The target is MgrA, a helix-turn-helix transcriptional regulator from Bacillaceae. The site is mostly helical, with a few loop residues, and its surface is rich in charged and polar side chains.

Target sequence: MNNRELYGNIRDVYHLLQKNLDKAIEQYDISYVQFGVIQVLAKSGKVSMSKLIENMGCVPSNMTTMIQRMKRDGYVMTEKNPNDQRETLVYLTKKGEETKKQVDVQYSDFLKENCGCFTKEEEGILEDLLLKWKKHLN

The starting design, a 92-residue minibinder: SEKARWKAQDTLEDAEQAAAQVRAIGRRVEALAARAGSGEEQEELLNLQDEYRNAREDVLNELEYALDRLEKYLPPGEYEALRGRVYAIMNQ

The two are predicted to dock like this:
């Protein structure tokens, strides 16, 4: 397997996972990327747009537009930083927090169905290989 | 519903923005293809063509996810019209 094939295979697996996750959570009327935002905000609390982007694993092409839509849909709120009015802070609404709790159930089931194809030995090998690859890309 | 129409409009806006970005890569491919002569330039062209193909595939996958979420909330005629508009934008 050459490097072009390796990259293509990683992209294919990622796209299948994205598709299946998006399907698993479709009843909540959020995308898998919006769910990612909810997860970060639930963990980090009220944060700047810059910090939110830093904590995201996969950043959409227009984060500001996505946050505006999530605000429109009632999942997040924004406010000016009282100590720096150039900075916008983002946080979950009560609806956003409740949605996270419900989606977490579907997310756990998704992980079992989509990532449960490995033996324990294979999981260890894969984890080591992915860690090695991550270090190389830094 | 009104919410479904908001998200249909979101999808069209995303398609327009994504199409512009993908076309920008396509223009770079065309420019390089018109002048690439050396083996090094030909390999650069191959890599840029991969970038174009991957970018287009990624955008189409995301637009398909958005369309799939809307299918059960829109009348079939409106859904098919939305789908047709998205692909027309991406194919222009």
């Amino acid at each position: 397997m050459n490097n072009r094939e390796l990259y293509g295979n990683i992209r294919d697996v990622y796209h299948l996972l994205q598709k299946n996750l998006d399907k698993a959570i479709e009843q909540y009327d959020i995308s898998y990327v919006q769910f990612g935002v909810i997860q970060v905000l639930a963990k980090s609390g009220k944060v700047s747009m810059s910090k939110l982007i830093e904590n995201m694993g996969c950043v959409p092409s227009n984060m500001t537009t996505m946050i505006q839509r999530m605000k429109r849909d009632g999942y997040v709120m924004t406010e000016k930083n009282p100590n720096d009015q150039r900075e916008t802070l983002v946080y979950l609404t009560k609806k956003g927090e409740e949605t996270k709790k419900q989606v977490d159930v579907q997310y756990s089931d998704f992980l079992k169905e989509n990532c449960g194809c490995f033996t324990k030995e294979e999981e260890g090998i894969l984890e080591d290989l992915l860690l090695k690859w991550k270090k190389h890309l830094n | 519903s009104e919410k479904a129409r908001w998200k249909a409009q979101d999808t069209l806006e995303d398609a327009e923005q994504a199409a512009a970005q993908v076309r920008a890569i396509g223009r770079r491919v065309e420019a390089l293809a018109a002048r690439a002569g050396s083996g090094e330039e030909q390999e650069e062209l191959l890599n840029l063509q991969d970038e174009y193909r991957n970018a287009r595939e990624d955008v189409l996958n995301e637009l398909e996810y958005a369309l799939d979420r809307l299918e059960k909330y829109l009348p079939p005629g409106e859904y098919e019209a939305l789908r047709g508009r998205v692909y027309a934008i991406m194919n222009q």

Binder helix 1 lies against target R69, R72 and D73, while helix 2 runs past target R4, R11, H15 and D22 to S31 and Y32. Nothing here is measured in the laboratory: structures and binding outcomes alike are computed predictions. Each step is compared with the parent sequence, meaning the best design up to that point.

## Step 1: R69Y

Once R69Y is in place, the binder is predicted to hold the target far more loosely. In the parent, binder R69 on helix 2 forms a salt bridge with target D22 and rests against S31. Tyrosine has no positive charge to offer that aspartate, which may explain the drop, although the variant cannot be placed reliably on the target. Arginine stays.

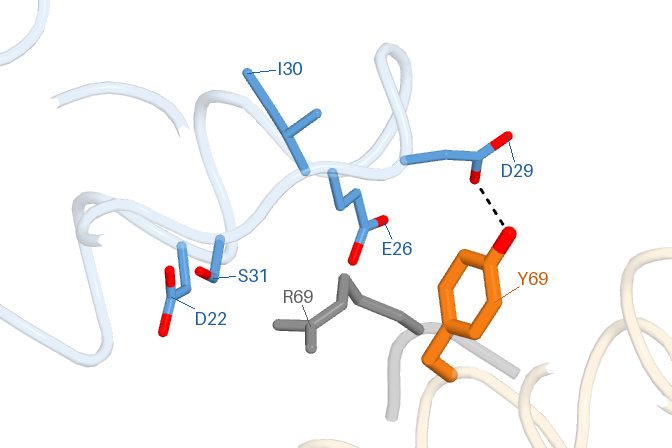
R69Y near target D22, E26, D29, I30 and S31, with the old side chain gray, the new one orange and target residues blue. Dashes in these pictures mark polar contacts in a single prediction; the description keeps to bonds found in a majority of the models.

## Step 2: N61H+Y73K

The N61H+Y73K variant should, by prediction, bind more tightly than the parent sequence. On helix 2, N61 only grazes target H15, whereas the histidine ring packs against it. Y73 has no lasting partner, but lysine lies against target D29, where a positive charge is a natural fit. Either change could supply the gain, and both are carried forward in the new parent.

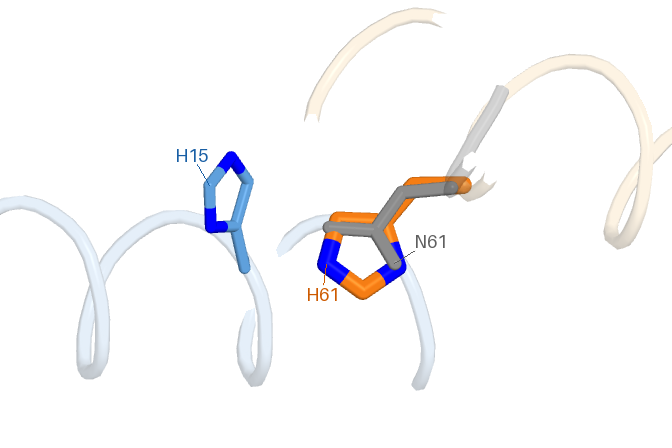
N61H beside target H15.

## Step 3: H61Q+E62Q

H61Q+E62Q in the binder: likely a poorer binder than the parent, as modelled. Q61 still packs on target H15 and adds a hydrogen bond to it. Next door, E62 both hydrogen-bonds to and leans on target Y32, while Q62 merely brushes Q18. Backbone hydrogen bonds between binder N54 and target R11, and binder Y65 and target H15, also disappear. These losses may outweigh the new bond, and neither change is kept.

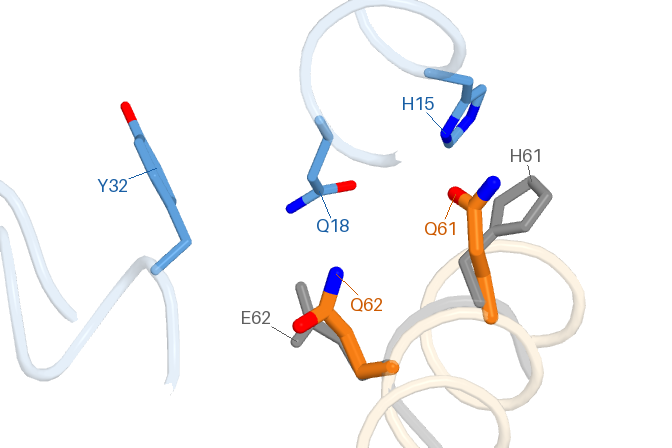
H61Q+E62Q with target H15, Q18 and Y32.

## Step 4: W6Y

Against the target, W6Y is predicted to perform on par with the parent. The tryptophan on helix 1 lies against target R72, and the smaller tyrosine hardly reaches it. Aromatic rings often pair well with arginine, but this particular contact seems to contribute little. The parent keeps W6.

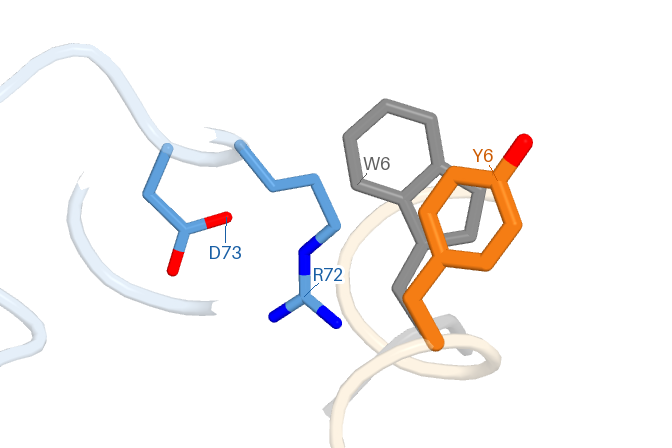
W6Y near target R72 and D73.

## Step 5: E57S+E62K

With E57S+E62K introduced, the binder is expected to bind far more loosely. Serine gives up the salt bridge from E57 to target R11, and K62 leaves target Y32 for a faint contact with Q18. Binder N54 also loses a hydrogen bond to R11, and binder H61 its packing on target H15. Making helix 2 more positive plausibly suits this stretch of the target poorly, though the changes cannot be judged separately. Both are dropped.

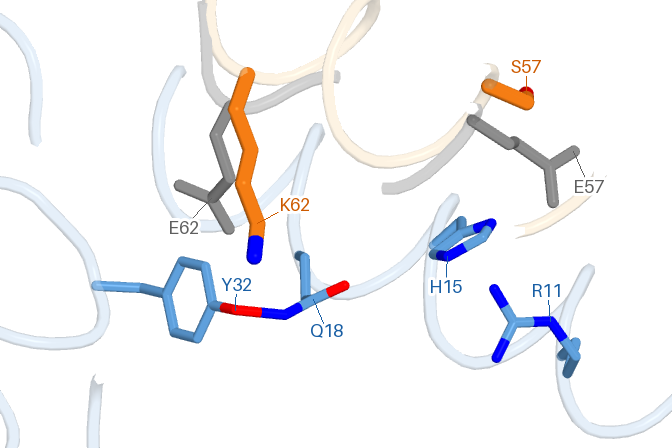
E57S+E62K with target R11, H15, Q18 and Y32.

## Step 6: Q17Y

The Q17Y variant should bind about as well as the parent, according to the prediction. Q17 on helix 1 skims target N62, and tyrosine skims the neighboring S61 instead. The larger side chain apparently finds little extra surface to cover, so Q17 remains.

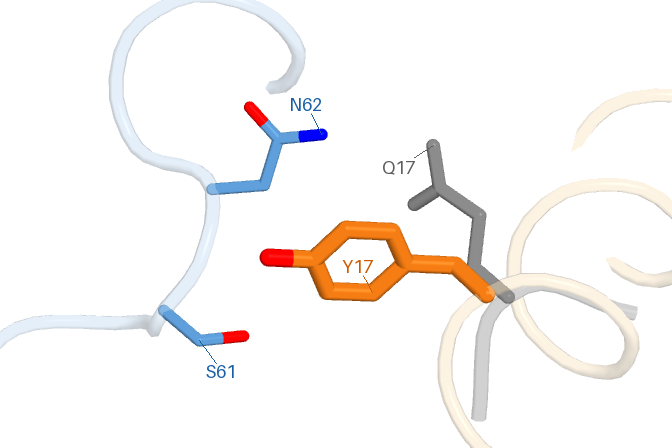
Q17Y near target S61 and N62.

## Step 7: L46V

L46V in the binder: computed to be roughly level with the parent. Leucine on helix 2 packs against target R4, which the shorter valine scarcely meets, while binder D58 gains packing on target H15. Close contact at position 46 appears dispensable. The parent is unchanged.

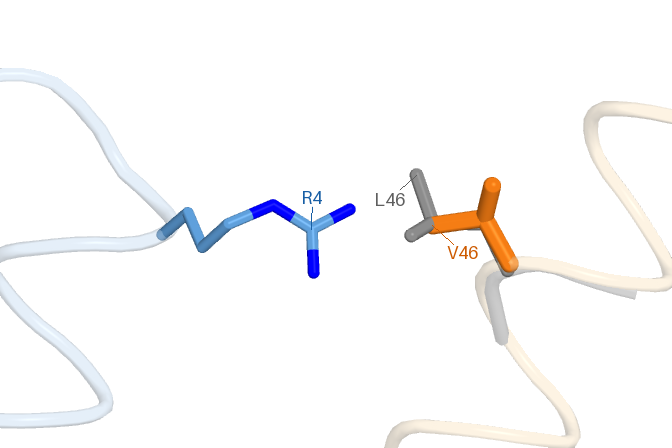
L46V beside target R4.

## Step 8: D10W+R69E

Against the target, D10W+R69E is predicted to perform far worse than the parent. Binder D10 on helix 1 forms salt bridges with target R69 and R72, which a bulky, neutral tryptophan cannot do. The binder's own R69 pairs with target D22, so glutamate there would bring like charges together. Both changes look harmful, but no dependable bound structure emerges to show how. Neither is carried forward.

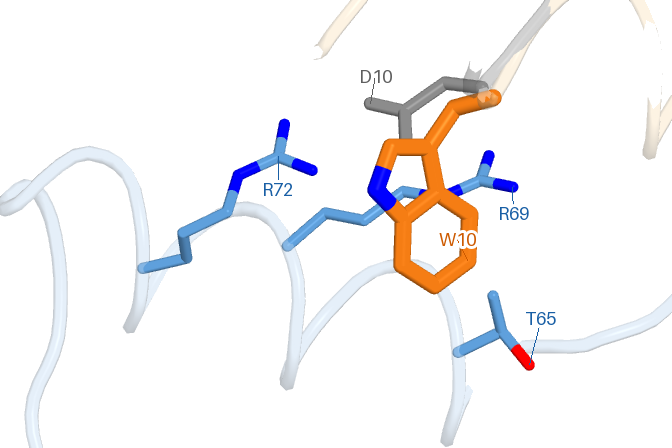
D10W, with the variant laid onto the parent's pose, near target T65, R69 and R72.

## Step 9: D14Y+D68K

Once D14Y+D68K is made, predicted binding becomes far weaker. Tyrosine removes the charge behind the salt bridge from binder D14 to target R69. D68, on helix 2, has only a glancing contact with target E26. That makes D14Y the likelier cause, but it is not tested alone and the variant's position on the target is uncertain. The parent stands.

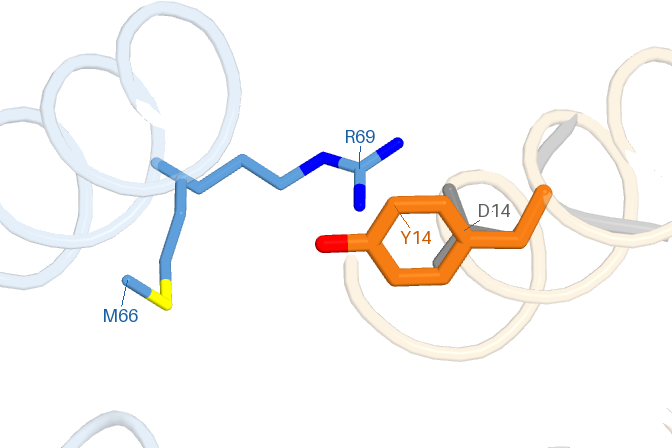
D14Y, with the variant laid onto the parent's pose, near target M66 and R69.

## Step 10: N54F+E62Y

The N54F+E62Y variant is expected to bind about as well as the parent. F54 loses asparagine's side-chain hydrogen bond to target R11, but keeps the backbone hydrogen bond and packing there and also reaches target Y7. Y62 exchanges glutamate's contacts with target Y32 for packing on V33. New nonpolar contact may offset the lost polar bonds. The pair is not retained.

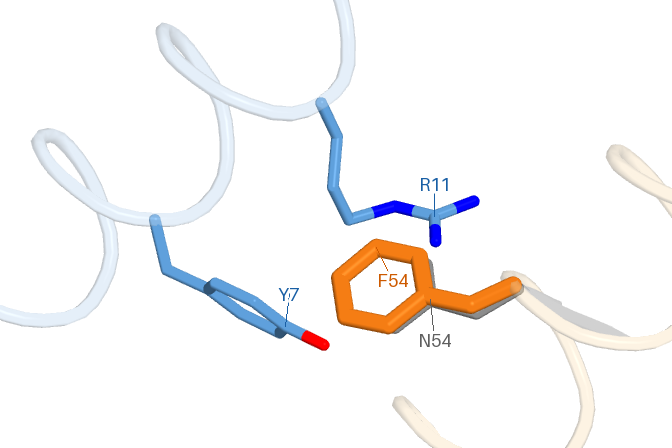
N54F with target Y7 and R11.

## Step 11: A31E

A31E in the binder: likely on par with the parent in predicted binding. Neither alanine nor glutamate at this helix 1 position makes a persistent contact with the target, so the added charge probably has nothing to act on. A31 stays.

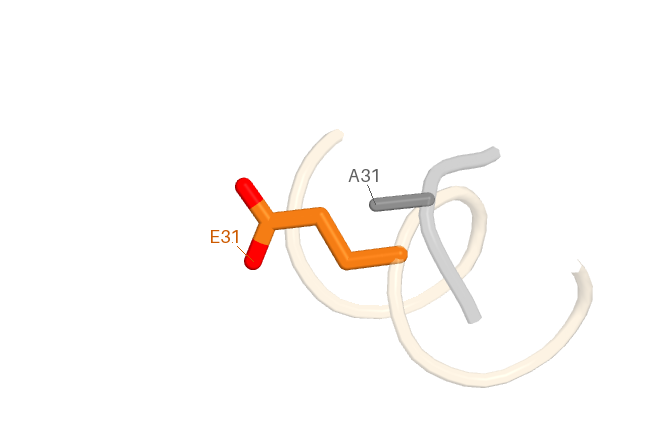
A31E, with no target residue close enough to be drawn.

## Step 12: W6R

Against the target, W6R is computed to perform much like the parent. Tryptophan's packing on target R72 gives way to a salt bridge with target D73, but the new arginine also sits near the positive charge of R72. Gains and costs may roughly cancel, and W6 is kept.

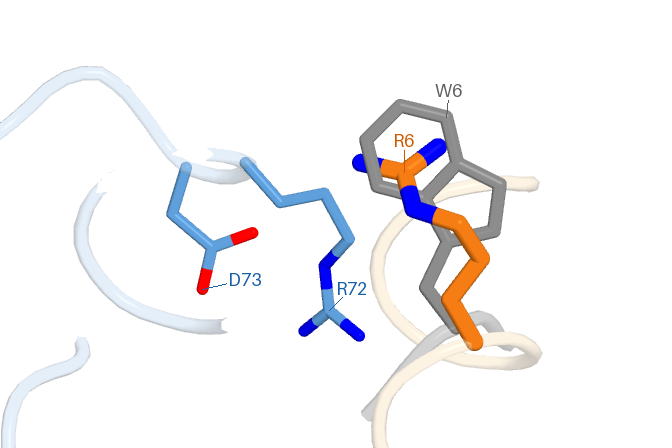
W6R near target R72 and D73.

## Step 13: N54Q

With N54Q in place, the binder is predicted to bind far more loosely. Glutamine carries the same amide as asparagine, one methylene farther out. It still packs on target R11 but no longer hydrogen-bonds to it, and binder E57 loses its salt bridge to R11 too. The F54 variant preserves that bridge and the backbone hydrogen bond, which suggests that the network around R11 matters more than side-chain size. N54 remains.

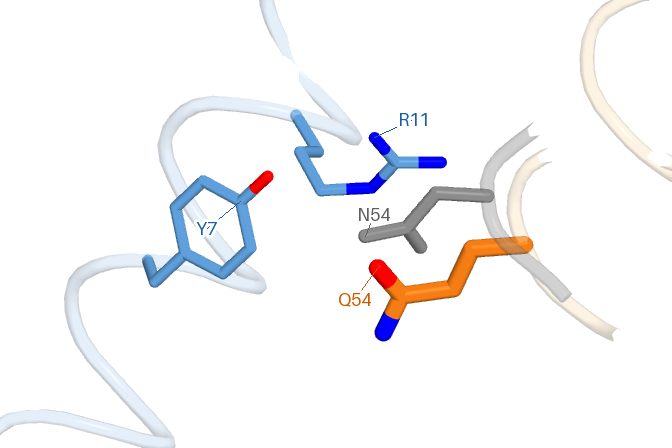
N54Q with target Y7 and R11.

## Step 14: D14E+D58S

The D14E+D58S variant should, as modelled, bind far less tightly than the parent. Binder D14 pairs with target R69, and glutamate keeps that charge while lengthening its reach. Binder D58 forms a salt bridge with target R11 and a hydrogen bond to H15, and serine removes its charge. The variant has no trustworthy bound arrangement, so altered reach, lost charge or both could be responsible. Both aspartates stay.

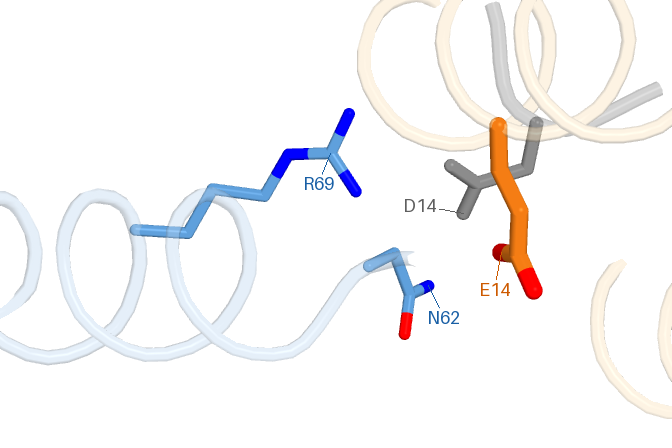
D14E near target N62 and R69.

## Step 15: Y65L

Y65L in the binder: predicted to be a better binder than the parent. Tyrosine on helix 2 lies across target Q18, K19, D22 and Y32 and hydrogen-bonds to the backbone of H15 and K19. Leucine gives up those bonds and the Q18 contact but keeps the remaining packing. Binder H61 now packs on target Q18 and hydrogen-bonds to it, so the smaller side chain may let its neighbor fit more closely. Y65L joins the parent sequence.

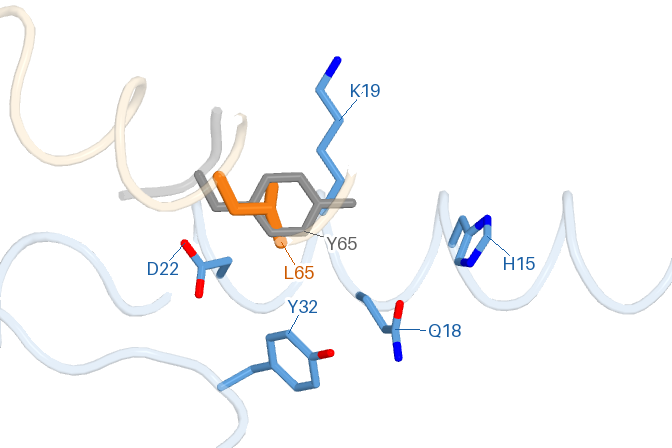
Y65L with target H15, Q18, K19, D22 and Y32.

## Step 16: E13Y+H61S

Against the target, E13Y+H61S is expected to perform worse than the parent. On helix 1, tyrosine replaces the salt bridge from E13 to target R69 with a marginal contact. Serine, much shorter than histidine, loses target Q18 and only just reaches H15, and binder E57 stops packing on H15 as well. Either change could account for the decline, and neither is kept.

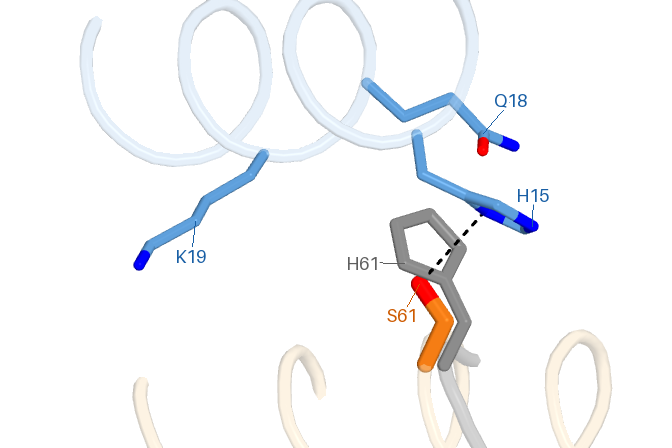
H61S near target H15, Q18 and K19.

## Step 17: L65E

Once L65E is introduced, the computed binding is far looser. Leucine packs on target K19, D22 and Y32, whereas glutamate retains only D22, an acid like itself. Binder H61 also loses its hold on target Q18. Charge repulsion together with lost packing is a plausible explanation, and L65 stays.

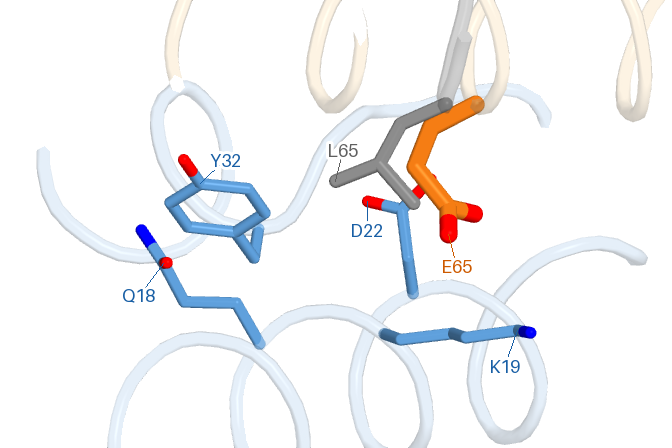
L65E with target Q18, K19, D22 and Y32.

## The resulting design

The best design overall carries N61H+Y65L+Y73K and is predicted to bind far better than the start, with a confidently modelled interface.

Final sequence: SEKARWKAQDTLEDAEQAAAQVRAIGRRVEALAARAGSGEEQEELLNLQDEYRNAREDVLHELELALDRLEKKLPPGEYEALRGRVYAIMNQ

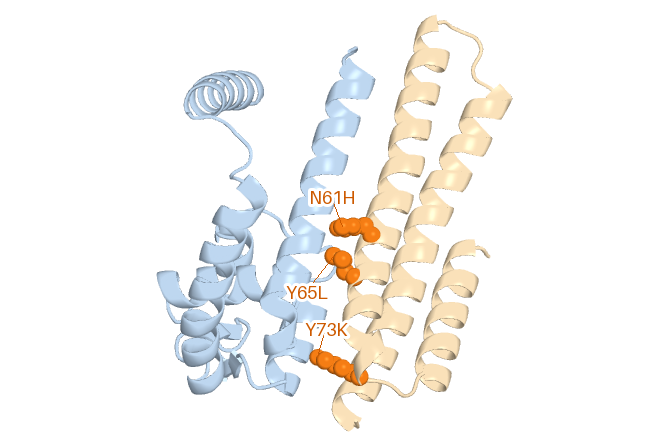
The whole final complex, with the target pale blue, the binder pale orange and side chains that differ from the start as orange spheres.

The predictions favor acidic side chains facing the target's arginines. On helix 1, D10, E13 and D14 gather around target R69, with D10 also reaching R72. On helix 2, E57 and D58 pair with target R11, supported by hydrogen bonds from binder N54. These acids are changed only alongside other positions, so their individual importance is inferred.

Farther along helix 2, the favored binder has histidine at 61 against target H15 and Q18, and a nonpolar leucine at 65 against target K19, D22 and Y32. Glutamate at 62 engages target Y32, though tyrosine is tolerated there together with N54F. Basic side chains then meet the target's acids: binder R69 pairs with D22 and, in the final design, binder K73 with D29.

Binder positions 6, 17, 31 and 46 accept the changes tried with little effect. The predictions argue against removing the acids that face target R11 and R69, placing glutamine at binder position 54, giving up the binder's R69, or setting a negative charge beside target D22.